Biochemist: The target is an endoplasmic reticulum transmembrane protein from Mesangiospermae, or possibly one domain of it.

Target sequence: MSNYTLEGSLMGFLLFLLLMIDRLHYYIRELRALRKTMEAVKKQNRGFEEGKNGSAEEVKSLGENISSLKTKIVKLESERETKEKEVKAAQANVGALKSQSEGFLMEYDRLLEENQNLRNQLQSVDQSLSHSDIKKNT

Starting minibinder: SPLLREIEKIIKDQIKILKEIKKEVKEIEKKNPKMRKKAKRIIREIEFDIKAGEFVLKFVKKLLN

Structure prediction before any mutation:
């Protein structure tokens, strides 16, 4: 497999990873907005429920759900930060690989030029020999 | 390739996080009829992104072999 195919695939994967991080940020913000709406509804219901004795169990259940969601959001934010660091490190590695590829291509081009120069020199020698050999072989 | 293995790991973890967020939004949908329409839209978007991630993950795994 050529270096260009591998390098192109890695760049595509890194772009996908960056896109997905943006999508994760969006979903975390939307989850926070939904939780804030739930909190507002809970606060409104608590004002209503202060005139009722039968809702203490439901309020406790909602509080437990909110606490669980808060813990999950913190965990997801930490995982997002860790993955963001890993993507940044991968970007640096791709940059280093690109620099190596460019150096290799420059060296390859130099070797191709030298090979052509040697072929031209060899052709000049063969032309001298061919003038002598054509007389002999003819 | 160490870099390609790291990319595989990150995609797997991103898919896992998307599935966790989907689960949380589904709980909100179940418990809150007022937010059901928005929650359903977000769930559909997450499902599309999970499928995209799984497709890319399959391609990464193919290159690792």
């Amino acid at each position: 497999m050529s270096n260009y195919t591998l390098e192109g695939s890695l760049m595509g994967f890194l772009l996908f990873l960056l896109l997905m991080i943006d999508r994760l940020h969006y979903y975390i913000r939307e989850l926070r907005a939904l939780r804030k709406t739930m909190e507002a509804v809970k606060k409104q219901n608590r004002g209503f429920e202060e005139g009722k004795n039968g809702s203490a169990e439901e309020v406790k259940s909602l509080g437990e759900n909110i606490s669980s969601l808060k813990t999950k959001i913190v965990k997801l934010e930490s995982e997002r930060e860790t993955k963001e660091k890993e993507v940044k490190a991968a970007q640096a590695n791709v940059g280093a690989l690109k620099s190596q590829s460019e150096g290799f291509l420059m060296e390859y081009d130099r070797l191709l030029e030298e090979n052509q120069n040697l072929r031209n020199q060899l052709q000049s020698v063969d032309q001298s020999l061919s003038h002598s050999d054509i007389k002999k072989n003819t | 390739s160490p870099l390609l293995r790291e990319i595989e790991k990150i995609i797997k973890d991103q898919i896992k996080i998307l599935k966790e967020i989907k689960k949380e939004v589904k709980e909100i949908e179940k418990k809150n009829p007022k937010m059901r329409k928005k929650a359903k839209r977000i769930i559909r978007e997450i499902e599309f992104d999970i499928k995209a991630g799984e497709f890319v993950l399959k391609f990464v795994k193919k290159l690792l072999n």

Structural biologist: Every structure and change in binding here is a computational prediction, not an experimental observation.

Biochemist: Trial 1 makes E6W and L18M in the binder. E6 has no steady contact, while L18 rests on target L24 and Y27. What happens?

Structural biologist: Computed binding holds level, so the starting design remains the incumbent. W6 only grazes the target. M18 keeps both contacts and adds target M20, so a flexible hydrophobic side chain seems acceptable there.

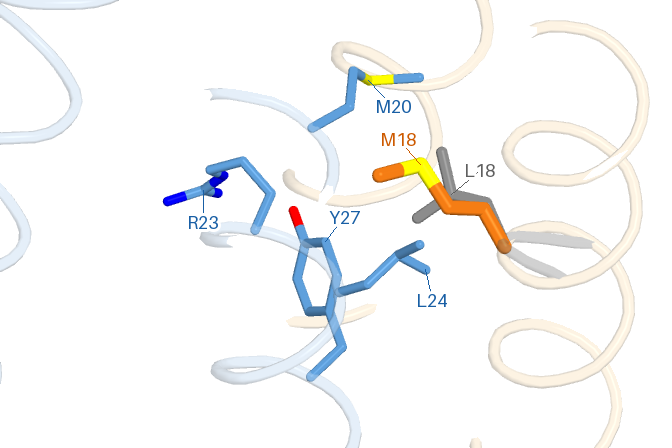
Binder L18M near target M20, R23, L24 and Y27, with the old side chain gray, the new one orange and target residues blue. Throughout, dashed lines are the polar contacts of just the one model drawn; the text goes by what most predictions agree on, which may be fewer bonds.

Biochemist: Trial 2 combines I10T, K31M and D49L. I10 lies against target L17, E86 and V87, and K31 brushes N65. D49 touches target M20, salt-bridges R23 and hydrogen-bonds Y27.

Structural biologist: Predicted affinity falls. T10 retains only target L17, M31 meets M38, and L49 leans on R23 without either polar bond. The losses at 10 and 49 could both contribute.

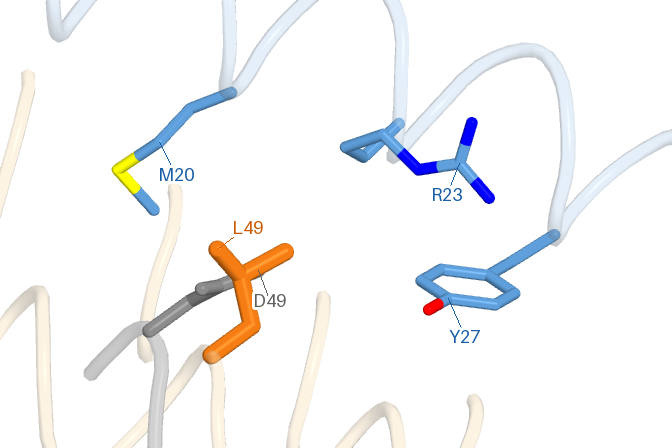
Binder D49L with target M20, R23 and Y27.

Biochemist: What about I7T and K38M in trial 3? I7 contacts target F13 and L17, and K38 pairs with target E30.

Structural biologist: The variant is a poorer predicted binder. T7 loses target L17, and M38 trades the salt bridge for contact with target L34. Threonine may be too small and polar for the greasy patch around 7.

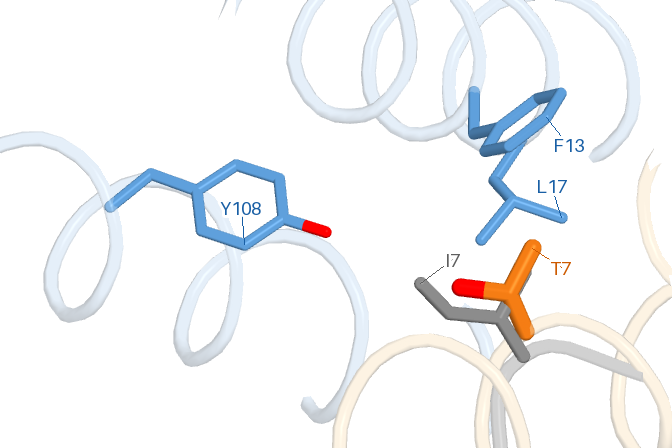
Binder I7T with target F13, L17 and Y108.

Biochemist: Trial 4 brings I11L and M35N. I11 touches target L17, and M35 sits against target L34, T37 and M38.

Structural biologist: Computed binding goes up, and both substitutions enter the incumbent. L11 reaches target F16 as well as L17, while N35 keeps only L34. Leucine may fit better, but neither change is tested alone.

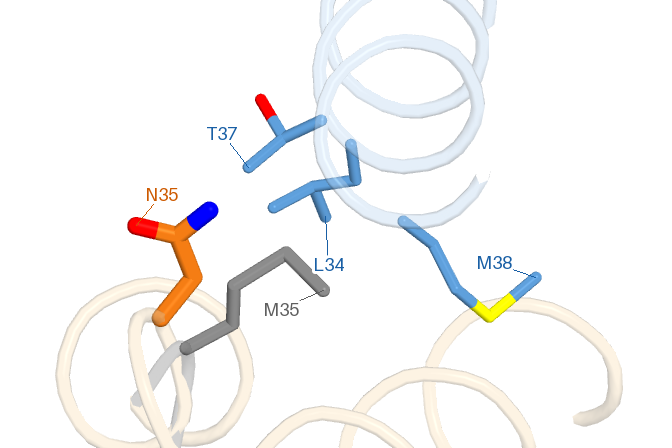
Binder M35N with target L34, T37 and M38.

Biochemist: Trial 5 pairs L18K with I21L. L18 now covers target M20, L24 and Y27, and binder I21 also meets Y27.

Structural biologist: Predicted affinity falls sharply. K18 touches only target M20, and L21 shifts to target L24, so both leave Y27. A charge in this hydrophobic stretch is probably costly.

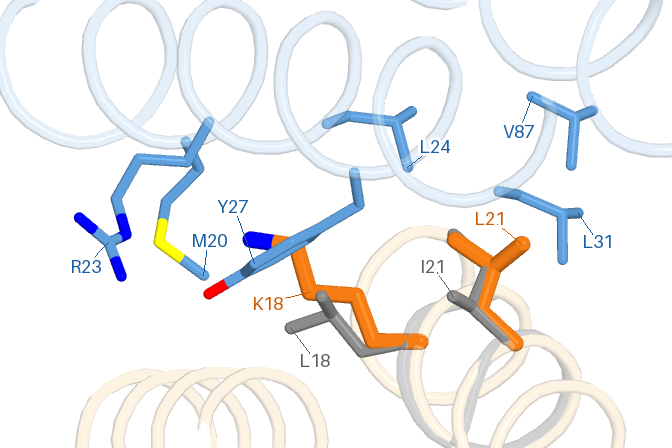
Binder L18K and I21L with target M20, R23, L24, Y27, L31 and V87.

Biochemist: In trial 6, it is L11Y and E45D. L11 touches target F16 and L17, and E45 lies on target Y27, hydrogen-bonding it through the backbone.

Structural biologist: The pair is predicted to impair binding severely. D45 preserves its contacts, and Y11 adds target M20 and hydrogen bonds to the backbone of F13 and L17. But binder I7 and Q14 lose interactions with L17, suggesting that the ring crowds its neighbors.

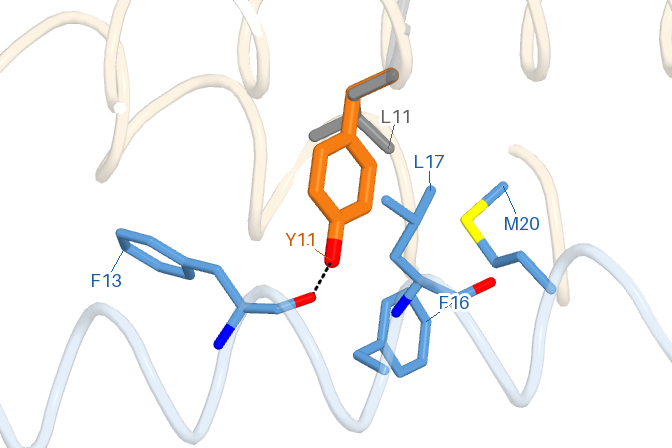
Binder L11Y with target F13, F16, L17 and M20.

Biochemist: Trial 7 tries L18F, I46Q and G53Y. L18 contacts target M20, L24 and Y27, I46 contacts Y27, and G53 skims F16.

Structural biologist: This is a far poorer predicted binder, with no reliable placement on the target. Two added rings may overfill the interface, but there are no dependable contacts to confirm that.

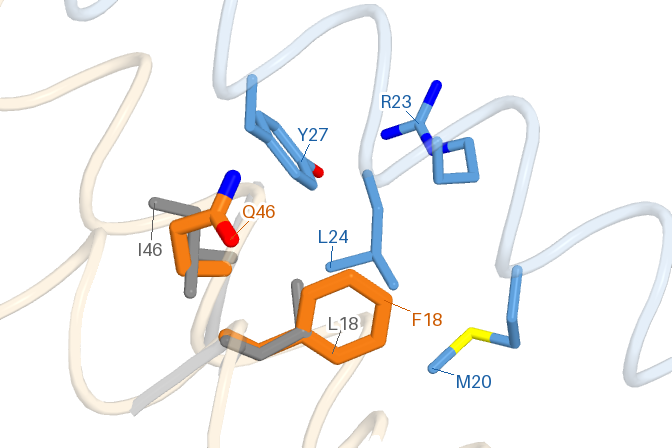
Binder L18F and I46Q, overlaid on the earlier pose, with target M20, R23, L24 and Y27.

Biochemist: Trial 8 joins L11Y and D49L with F59L. L11 sits on target F16 and L17, D49 bonds to R23 and Y27, and F59 grazes F13.

Structural biologist: Computed binding goes down. Y11 makes the same contacts as before, and binder I7 and Q14 again lose interactions. L59 meets target F13, while L49 touches F16, M20 and R23 but forms no polar bonds. Crowding and the lost salt bridge are both plausible causes.

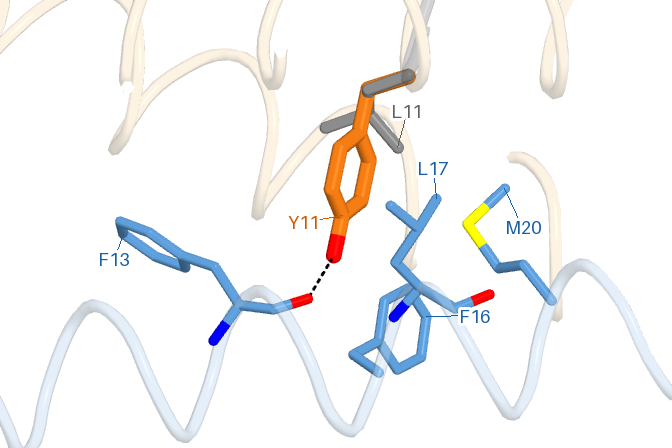
Binder L11Y beside target F13, F16, L17 and M20.

Biochemist: Trial 9 makes D13S, Q14I and E24L. In the incumbent, D13 has no stable partner, and E24 touches target L31. Q14 contacts target L17, M20 and L24, with a hydrogen bond to the L17 backbone.

Structural biologist: Predicted affinity rises substantially, and this becomes the incumbent. S13 hydrogen-bonds target K83. I14 nestles against target M20, I21, L24 and K83, and binder L24 spans target L31, L69 and K72. Hydrophobic side chains bridging two target helices probably help, though the three substitutions share the credit.

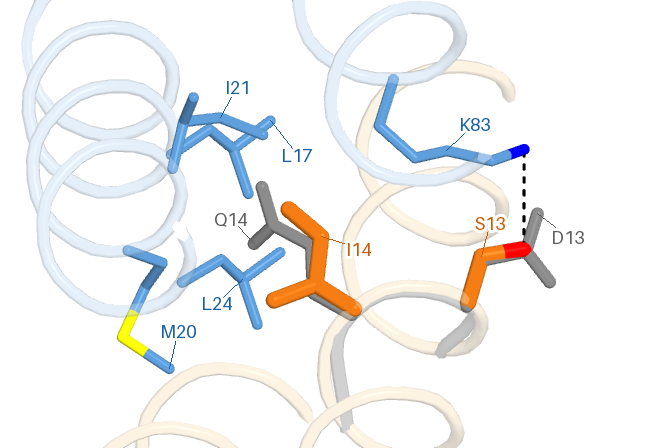
Binder Q14I and D13S with target L17, M20, I21, L24 and K83.

Biochemist: How does trial 10 fare, with I10A, E20L and K31R? I10 contacts target L17, E86 and V87, E20 sits near the like-charged E79, and K31 brushes N65.

Structural biologist: It is predicted to impair binding. L20 meets target K72 and R31 hydrogen-bonds S61, but A10 keeps only L17, and binder S13 loses its bond to K83. Shrinking position 10 may outweigh removing the repulsion.

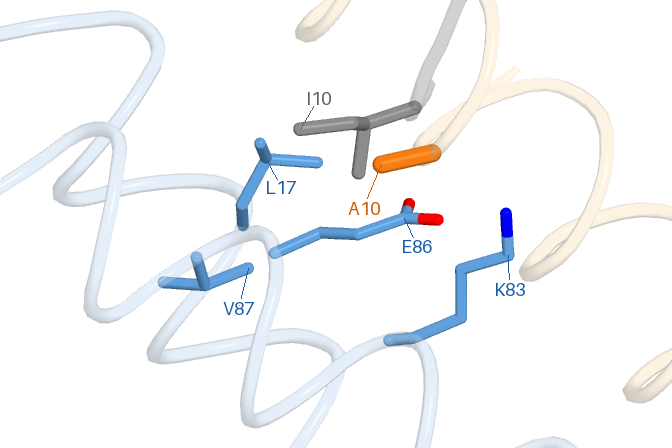
Binder I10A with target L17, K83, E86 and V87.

Biochemist: Trial 11 has L4Y, I10H and I21M. L4 touches target L10 and F13, I10 touches L17, E86 and V87, and binder I21 touches Y27 and L76.

Structural biologist: Computed binding goes down steeply. Y4 and M21 both gain contacts, while H10 exchanges target L17 for K83. I suspect histidine suits that hydrophobic site badly, though the contacts alone don't explain so large a drop.

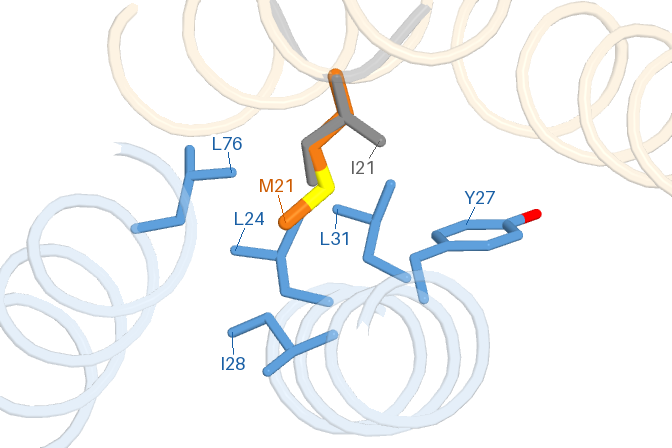
Binder I21M with target L24, Y27, I28, L31 and L76.

Biochemist: Trial 12 is K34W with K38N. K34 touches target V41, and K38 pairs with target E30 and rests on L34.

Structural biologist: Predicted affinity is essentially unchanged, so the incumbent stays. W34 adds target M38, and N38 has no lasting contact. Either the salt bridge matters little or tryptophan compensates.

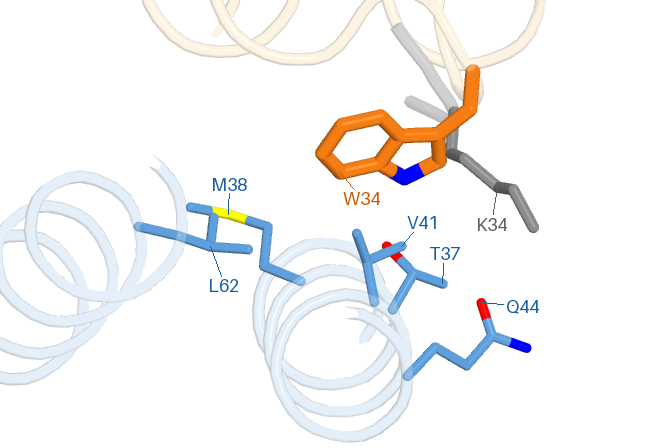
Binder K34W with target T37, M38, V41, Q44 and L62.

Biochemist: And K31T, K38R and E45G in trial 13? K31 skims target N65, K38 contacts E30 and L34, and E45 lies against Y26 and Y27, hydrogen-bonding both.

Structural biologist: Computed binding hardly moves, and nothing is kept. T31 has no steady partner, R38 does what lysine did, and G45 retains just the backbone bond to target Y27. The glutamate side chain looks dispensable.

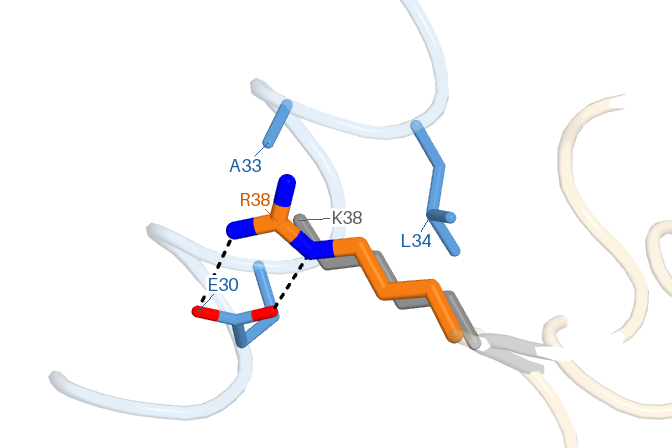
Binder K38R with target E30, A33 and L34.

Biochemist: Trial 14 introduces I7M, I10V and E45M. I7 contacts target L10, F13, L14 and L17, I10 contacts L17, E86 and V87, and E45 bonds to Y26 and Y27.

Structural biologist: Predicted affinity falls. M7 reaches target V87 and A90 but leaves L10, V10 gives up L17 and V87 for K83, and M45 loses the Y26 bond. Isoleucine's shape may matter at 7 and 10.

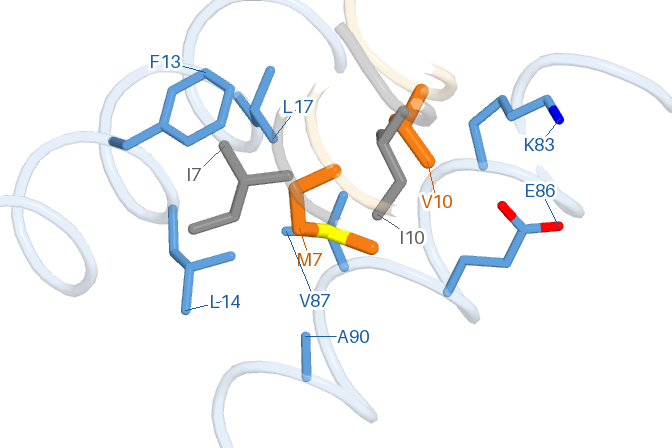
Binder I7M and I10V with target F13, L14, L17, K83, E86, V87 and A90.

Biochemist: Trial 15 makes L24H and I46M. Binder L24 spans target L31, L69 and K72, and I46 rests on Y27, with a backbone hydrogen bond.

Structural biologist: That gives a much poorer predicted binder. M46 keeps its contacts, but H24 holds only target L31. Losing the hydrophobic link between helices is the likelier cause.

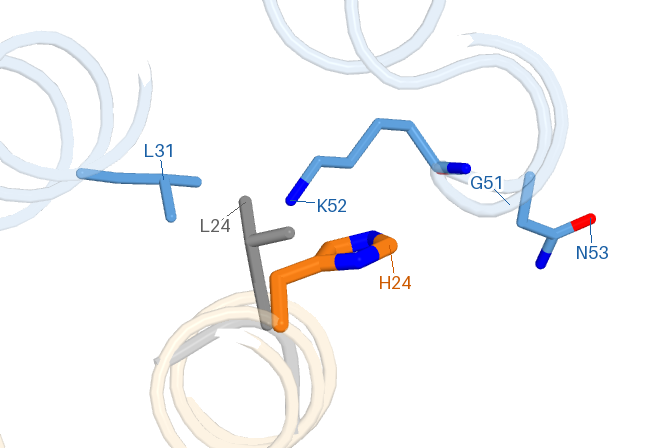
Binder L24H with target L31, G51, K52 and N53.

Biochemist: Trial 16 has I46L and L63I, whose original residues touch target Y27 and F13, respectively.

Structural biologist: Computed binding stays about the same, as does the incumbent. Both contacts persist, suggesting that either isomer serves at these positions.

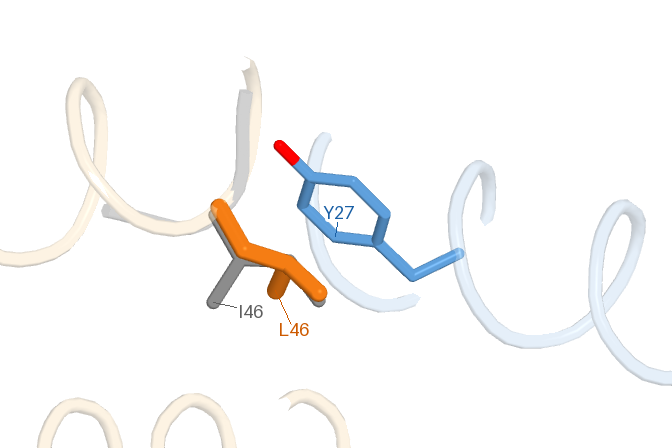
Binder I46L with target Y27.

Biochemist: Trial 17 combines I14Y, I28G and V56I. I14 contacts target M20, I21, L24 and K83, binder I28 contacts L34 and L69, and V56 contacts F13 and F16.

Structural biologist: Predicted affinity falls drastically, and the complex has no trustworthy arrangement. Tyrosine may not fit at 14, and glycine removes packing and can loosen a helix, but these are guesses.

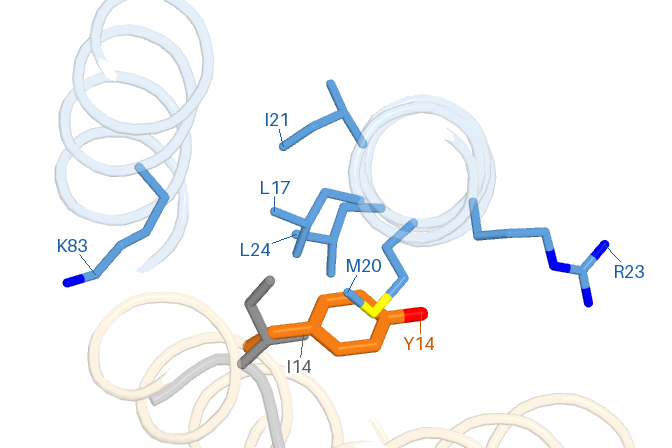
Binder I14Y with target L17, M20, I21, R23, L24 and K83.

Biochemist: Trial 18 pairs L24F with K31R. Binder L24 touches target L31, L69 and K72, and K31 grazes N65.

Structural biologist: Computed binding goes down. R31 only skims target S61 and N65, while F24 gains S68 but loses L31. The ring apparently bridges the helices less well than leucine.

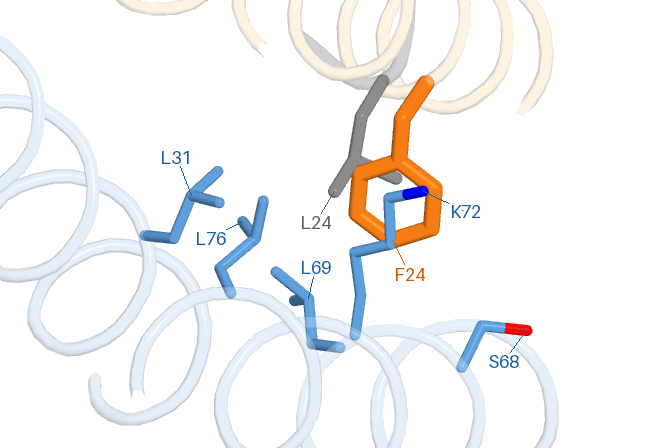
Binder L24F with target L31, S68, L69, K72 and L76.

Biochemist: Trial 19 makes K31E, E45L and L63M. K31 brushes target N65, E45 bonds to Y26 and Y27, and L63 touches F13.

Structural biologist: Together they are predicted to impair binding. E31 hydrogen-bonds target N65, M63 adds S9, and L45 leaves Y26. Glycine also gave up Y26 without apparent cost, so the cause is unclear.

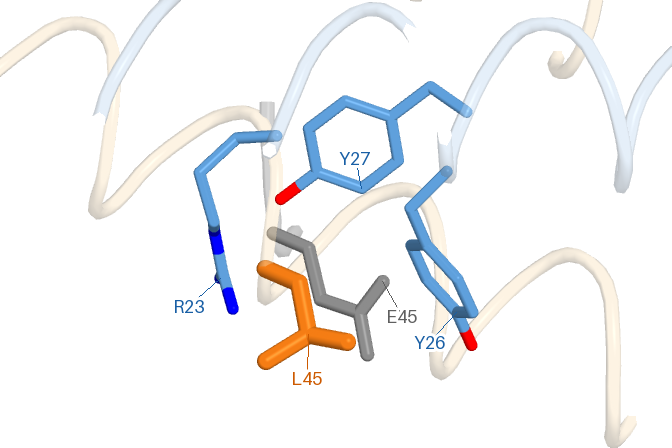
Binder E45L with target R23, Y26 and Y27.

Biochemist: Which design is best overall?

Structural biologist: The one from trial 9, carrying I11L, D13S, Q14I, E24L and M35N. It is a far better predicted binder than the start, with a confidently modelled interface.

Final sequence: SPLLREIEKILKSIIKILKEIKKLVKEIEKKNPKNRKKAKRIIREIEFDIKAGEFVLKFVKKLLN

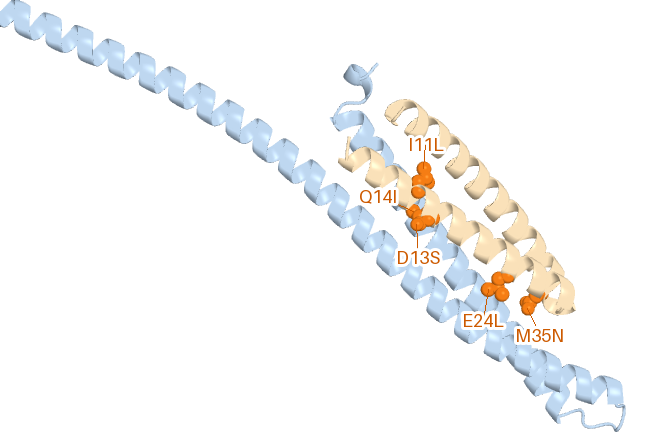
The final complex, with the target pale blue, the binder pale orange and the changed side chains as orange spheres.

Biochemist: So what does this target want?

Structural biologist: The predictions favor a stripe of medium-sized aliphatic side chains on the binder's first helix. That means isoleucine at 7 and 10 and leucine at 11 around target L17, and leucine or methionine at 18 against target L24 and Y27. Isoleucine at 14 and 21 and leucine at 24 link two target helices, beside serine at 13 bonding to target K83.

On the second helix, they favor aspartate at 49 for target R23 and Y27, with isoleucine or leucine at 46 and 63. Positions 34 and 38 appear more forgiving.

They argue against rings at 11, 14, 18 and 24, smaller or polar residues at 7 and 10, and lysine at 18, although each was tried alongside other substitutions. Extra contacts alone are a poor guide to predicted affinity.